Engineer: The target is an Escherichia coli glycosyltransferase, possibly just one domain of it: MNKITAIIVTFNPDLTIFGEILERIASQVDSVLLVDNASDNAALLSKTIMLRENVSPVFLDDNIGLAAAQNLAISKIIDKTNFIILFDQDSLIQDNLIKSLLDDAKKYTKKRRIAGSNWPIFLRPQHYVYLPCYYLLRPIY

The starting design is this nanobody: QVQLQESGGGLVQPGGSLRLSCAASGTTIKDSVLGWYRQAPGKERELVASILTPSQTYYAESVEGRFTISRDNVKNTLYLQMNSLKPEDTAMYYCRDQTTRSWGQGTQVTVSS

How does it sit?

Analyst: It has no reliably predicted position on the target. Nothing here is measured: structures and binding outcomes alike are computed. Residues are numbered sequentially along each chain, without an antibody numbering scheme.

Engineer: What does phenylalanine in place of Thr53, in the nanobody's CDR2, do?

Analyst: Predicted binding is reduced. Neither version settles on the target, so no contacts explain the difference. The starting design remains the baseline.

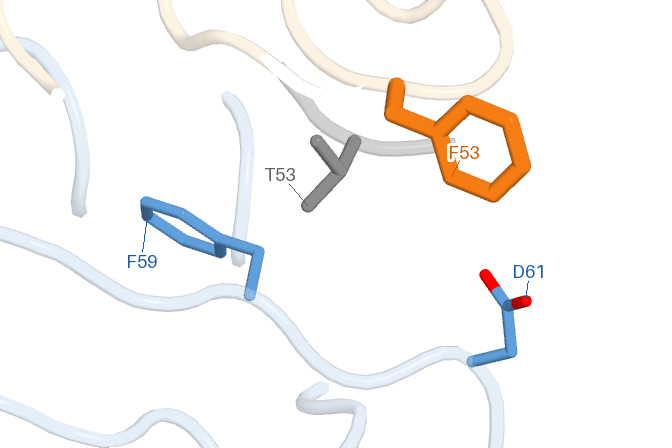
Phenylalanine (orange) in place of Thr53 (gray), with target Phe59 and Asp61 in blue. Each close-up shows one of several predicted models, with close polar atoms joined by dashes; the text follows the consensus of the predictions, so the two can differ.

Engineer: And asparagine in place of Gln98, in CDR3?

Analyst: That mutant comes out ahead in the prediction and becomes the baseline. The nanobody now has a defined position, with Asn98 against target Met50 and Pro57 and a backbone hydrogen bond to target Ser56. Asparagine is one methylene shorter, which may let the loop approach this strand.

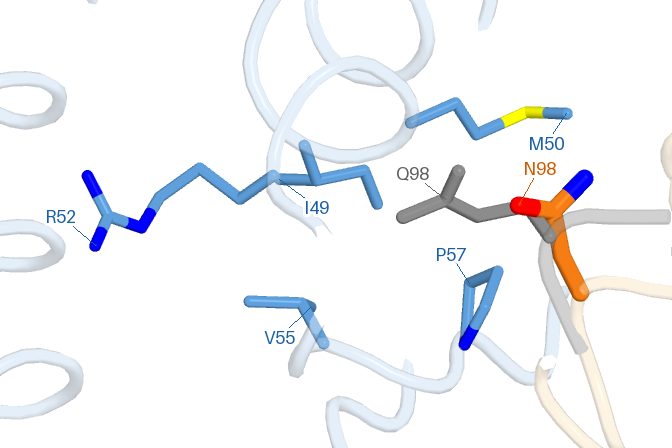
Asparagine in place of Gln98, with target Met50, Val55 and Pro57.

Engineer: What about isoleucine in place of Leu52, in CDR2, with glutamine in place of Asn98?

Analyst: Predicted binding is much weaker. In the baseline, Leu52 rests against target Ser46 and Phe59, and Asn98 against the strand, but this mutant has no dependable placement. Restoring glutamine undoes the previous gain, so isoleucine's share is unclear.

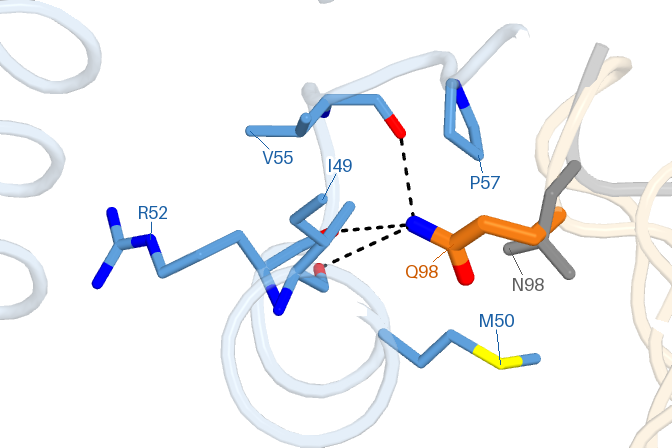
Glutamine in place of Asn98, with target Met50, Val55 and Pro57.

Engineer: How does valine in place of Arg96, in CDR3, fare?

Analyst: It comes out far behind in the prediction. Arginine lies against target Glu53 and hydrogen-bonds to its backbone. Valine's short hydrocarbon side chain cannot make that bond, and the nanobody's position becomes uncertain.

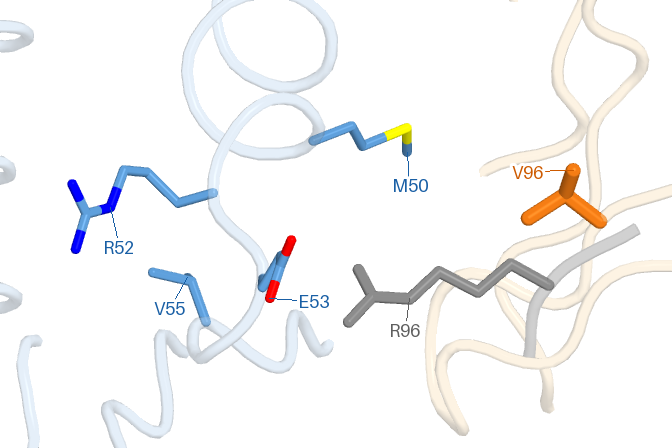
Valine in place of Arg96, with target Met50, Arg52 and Glu53.

Engineer: In CDR1, what happens with tyrosine in place of Val33?

Analyst: Predicted binding is greatly reduced. Valine nestles against target Met50, Pro57 and Phe59, a hydrophobic patch. With tyrosine no convincing complex forms, probably because the ring needs too much room.

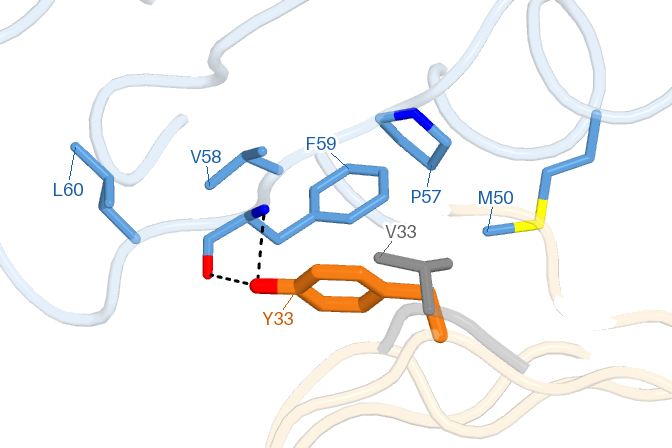
Tyrosine in place of Val33, with target Met50, Pro57 and Phe59.

Engineer: And threonine in place of Val33?

Analyst: Predicted binding is weaker, although threonine keeps the contacts with target Met50, Pro57 and Phe59. It has nearly valine's shape but trades a methyl for a hydroxyl, which is probably costly to bury against nonpolar residues.

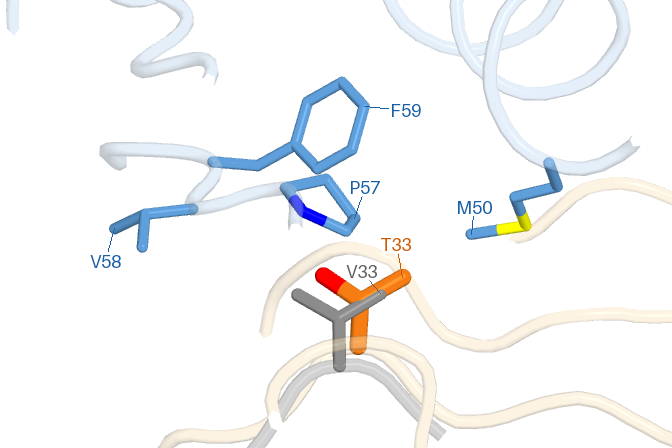
Threonine in place of Val33, with target Met50, Pro57 and Phe59.

Engineer: What about tryptophan in place of Val33?

Analyst: This mutant falls far behind in the prediction. Valine's fit against the hydrophobic patch gives way to an unresolved arrangement. As with tyrosine, bulk is the likely problem.

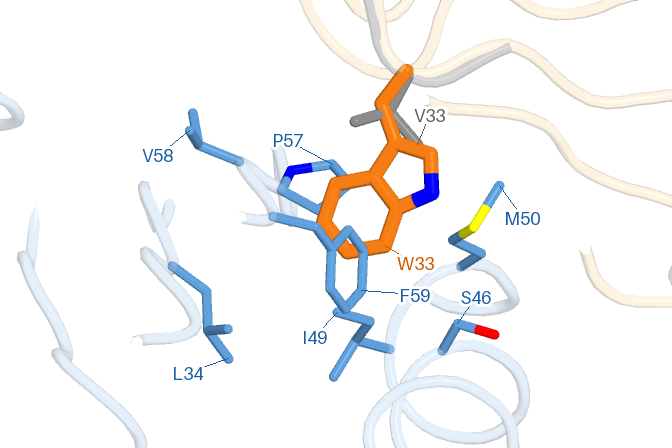
Tryptophan in place of Val33, overlaid on the baseline's pose, with target Met50, Pro57 and Phe59.

Engineer: How does asparagine in place of Arg96 compare?

Analyst: It leaves predicted binding much weaker, with no settled position. Asparagine can donate hydrogen bonds, but is probably too short to reach the backbone of target Glu53 as arginine does.

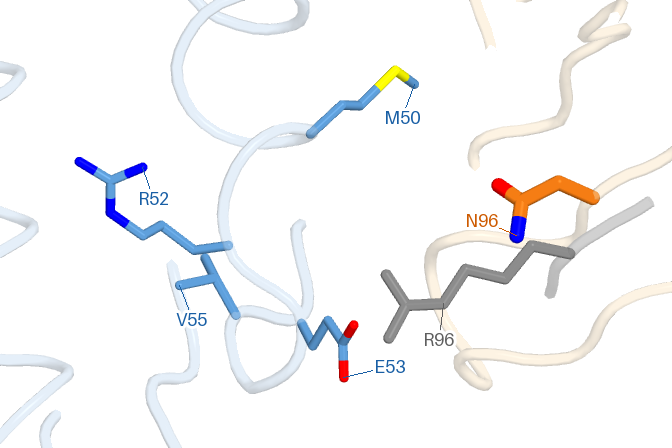
Asparagine in place of Arg96, with target Met50, Arg52 and Glu53.

Engineer: And aspartate in place of Leu34, in CDR1?

Analyst: Predicted binding is sharply reduced, and the placement is no longer reliable. Leucine only grazes target Met50, so the contacts explain little. This side chain usually points into a nanobody's core, where a charge could disturb the fold.

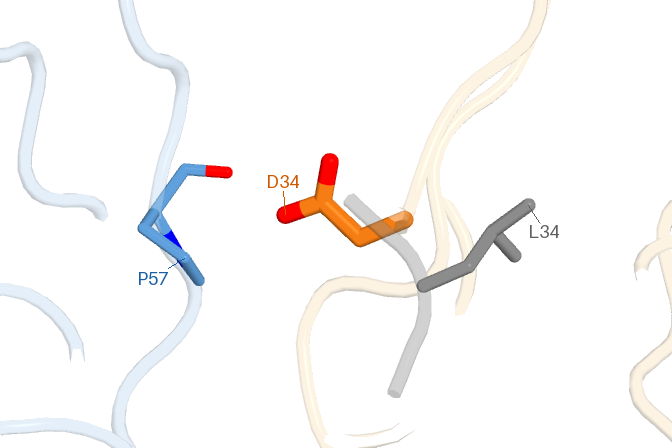
Aspartate in place of Leu34, with target Pro57.

Engineer: What does leucine in place of Arg101, in CDR3, do?

Analyst: Predicted binding is greatly improved, and the swap joins Asn98 in the baseline. Arginine lies against target Asn54 and hydrogen-bonds to the backbones of target Asp30 and Asn54. Leucine gives up those bonds and rests on target Asn54 and Ser56, while the nanobody's Arg96 gains a hydrogen bond to the backbone of target Met50. A smaller, uncharged neighbor may let Arg96 seat more closely.

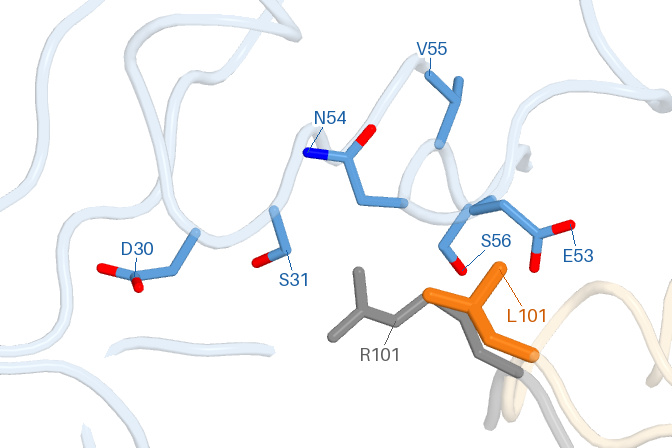
Leucine in place of Arg101, with target Asp30, Asn54 and Ser56.

Engineer: From there, what about glutamate in place of Arg96?

Analyst: The prediction puts it far behind. In this baseline, arginine hydrogen-bonds to the backbones of target Met50, Arg52 and Glu53; the mutant cannot be placed reliably. Negatively charged glutamate has no hydrogen to donate to those carbonyl oxygens and probably repels them.

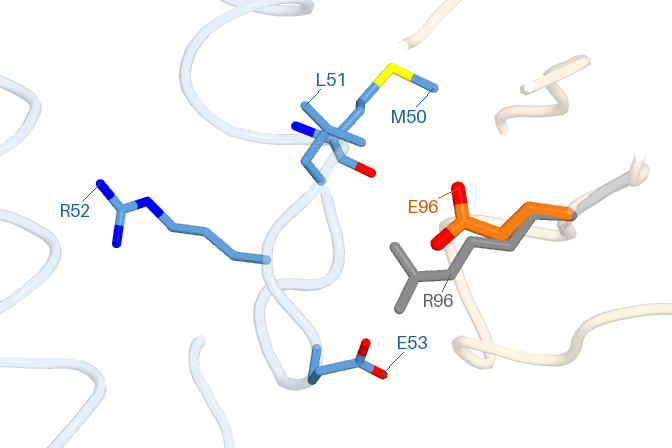
Glutamate in place of Arg96, overlaid on the baseline's pose, with target Met50, Arg52 and Glu53.

Engineer: In CDR2, how do glycine in place of Ser50 and lysine in place of Gln56 fare together?

Analyst: Predicted binding is stronger, and both swaps are carried forward. Serine leans on target Met50, whereas glycine makes no consistent contact. Glutamine brushes target Ala42, and lysine also skims target Ala38, Ser39, Leu60 and Asp61. The nanobody's Thr53 now meets target Asp61, and its Ser55 hydrogen-bonds to that aspartate. Glycine may let the loop shift, or lysine's charge may draw it toward the acid, but neither swap can be credited alone.

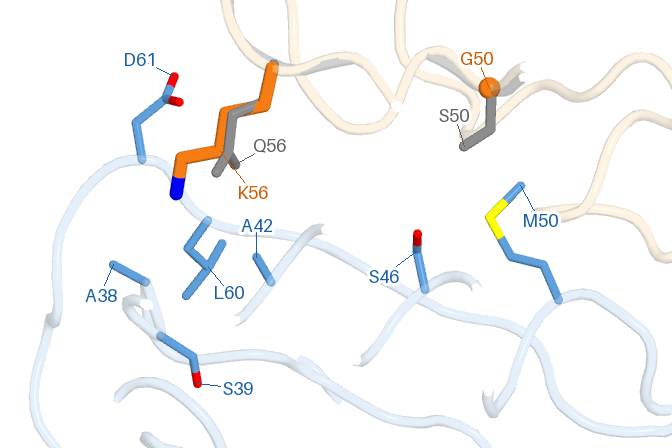
Glycine in place of Ser50 and lysine in place of Gln56, with target Ala42, Met50 and Asp61.

Engineer: And methionine in place of Val33?

Analyst: Predicted binding is much reduced. Methionine keeps valine's contacts with target Pro57 and Phe59 but loses target Met50. Being hydrophobic seems insufficient here without a compact shape.

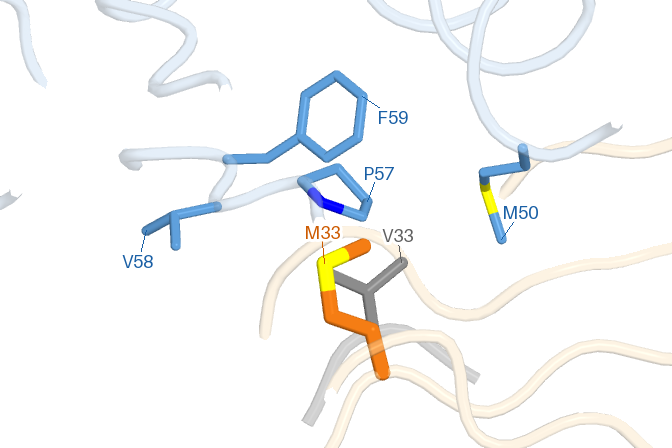
Methionine in place of Val33, with target Met50, Pro57 and Phe59.

Engineer: What about phenylalanine in place of Tyr58, in CDR2, with leucine in place of Arg96?

Analyst: The pair comes out far behind in the prediction. Tyrosine lies against Ala43 and Lys47 on the target's helix, and arginine bonds to the target's backbone, but the mutant finds no clear position. Given the other Arg96 mutants, leucine is the likelier cause, though the effects cannot be separated.

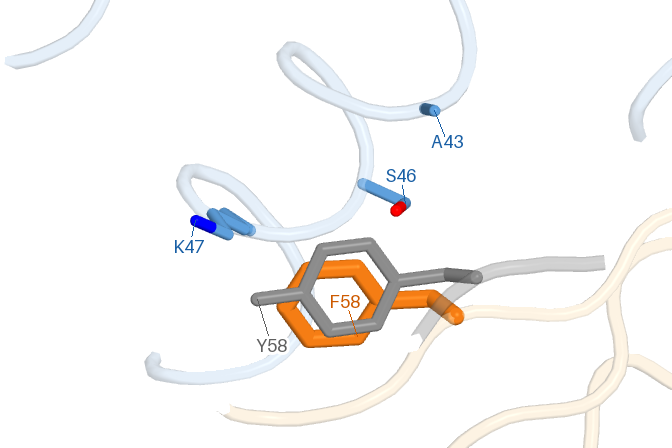
Phenylalanine in place of Tyr58, with target Ala43, Ser46 and Lys47.

Engineer: And alanine in place of Gly35, in CDR1, with arginine in place of Tyr58?

Analyst: Together they give weaker predicted binding. Alanine, like glycine, only brushes target Met50. Arginine keeps tyrosine's contact with target Ala43 but loses target Lys47, perhaps because like charges repel. Either swap could be responsible.

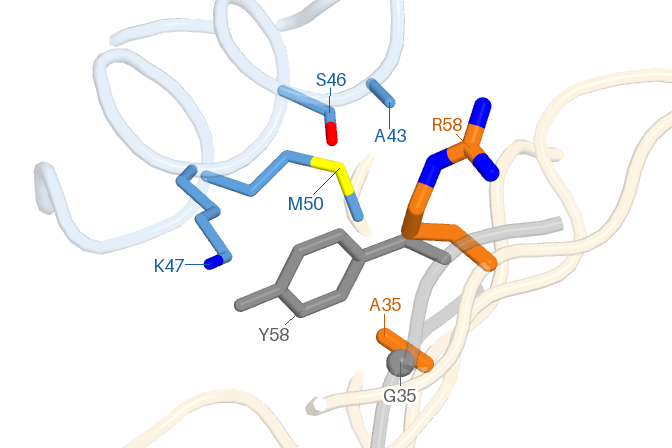
Alanine in place of Gly35 and arginine in place of Tyr58, with target Ala43, Lys47 and Met50.

Engineer: How does threonine in place of Arg96 fare?

Analyst: It comes out behind in the prediction. Arginine's bonds to the target's backbone disappear, and threonine makes no lasting contact. The nanobody's Thr53 and Ser55 also lose target Asp61. Its Arg45 gains a salt bridge with target Glu53, which may explain why this loss is milder than with the other Arg96 replacements.

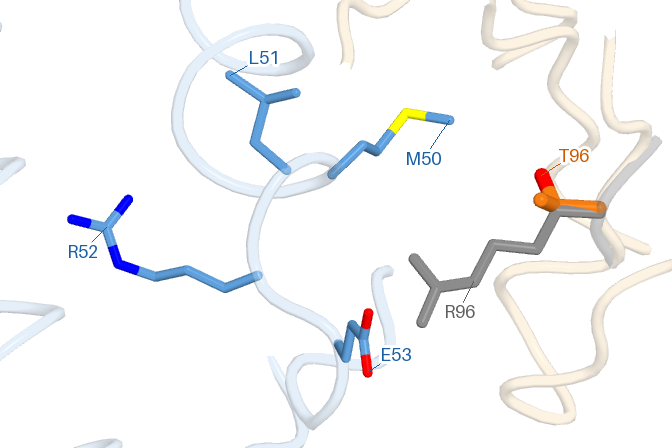
Threonine in place of Arg96, with target Met50, Arg52 and Glu53.

Engineer: Which design is best overall?

Analyst: The one carrying Gly50, Lys56, Asn98 and Leu101. It comes out far ahead of the start in the prediction, with a confidently modelled interface. Its sequence is: QVQLQESGGGLVQPGGSLRLSCAASGTTIKDSVLGWYRQAPGKERELVAGILTPSKTYYAESVEGRFTISRDNVKNTLYLQMNSLKPEDTAMYYCRDNTTLSWGQGTQVTVSS

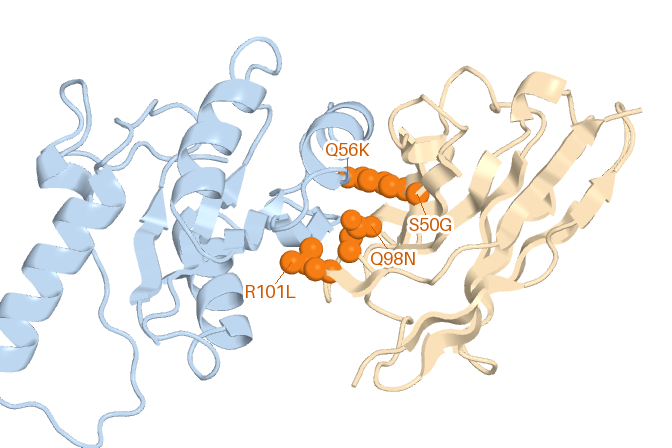
The whole final complex, with the target pale blue, the nanobody pale orange and side chains that differ from the start as orange spheres.

Engineer: What does this target want from a binder?

Analyst: The predictions favor close nonpolar packing around target Met50, Pro57 and Phe59, with compact Val33 and nearby Leu52 on the binder. Framework Tyr37 and Leu47 also cover that methionine, the tyrosine bonding to its backbone, while the binder's Tyr58 lies along the helix.

Around this patch, they favor hydrogen bonds: the binder's long Arg96 to the backbone where the helix ends, the backbones of its Asn98 and Thr99 to target Ser56, and its small, polar Thr53 and Ser55 to target Asp61. They also prefer asparagine to glutamine at binder position 98, leucine to arginine at 101, and Gly50 with Lys56 as a pair. On the binder, they argue against larger or polar side chains at 33, aspartate at 34, and shorter or acidic replacements for Arg96.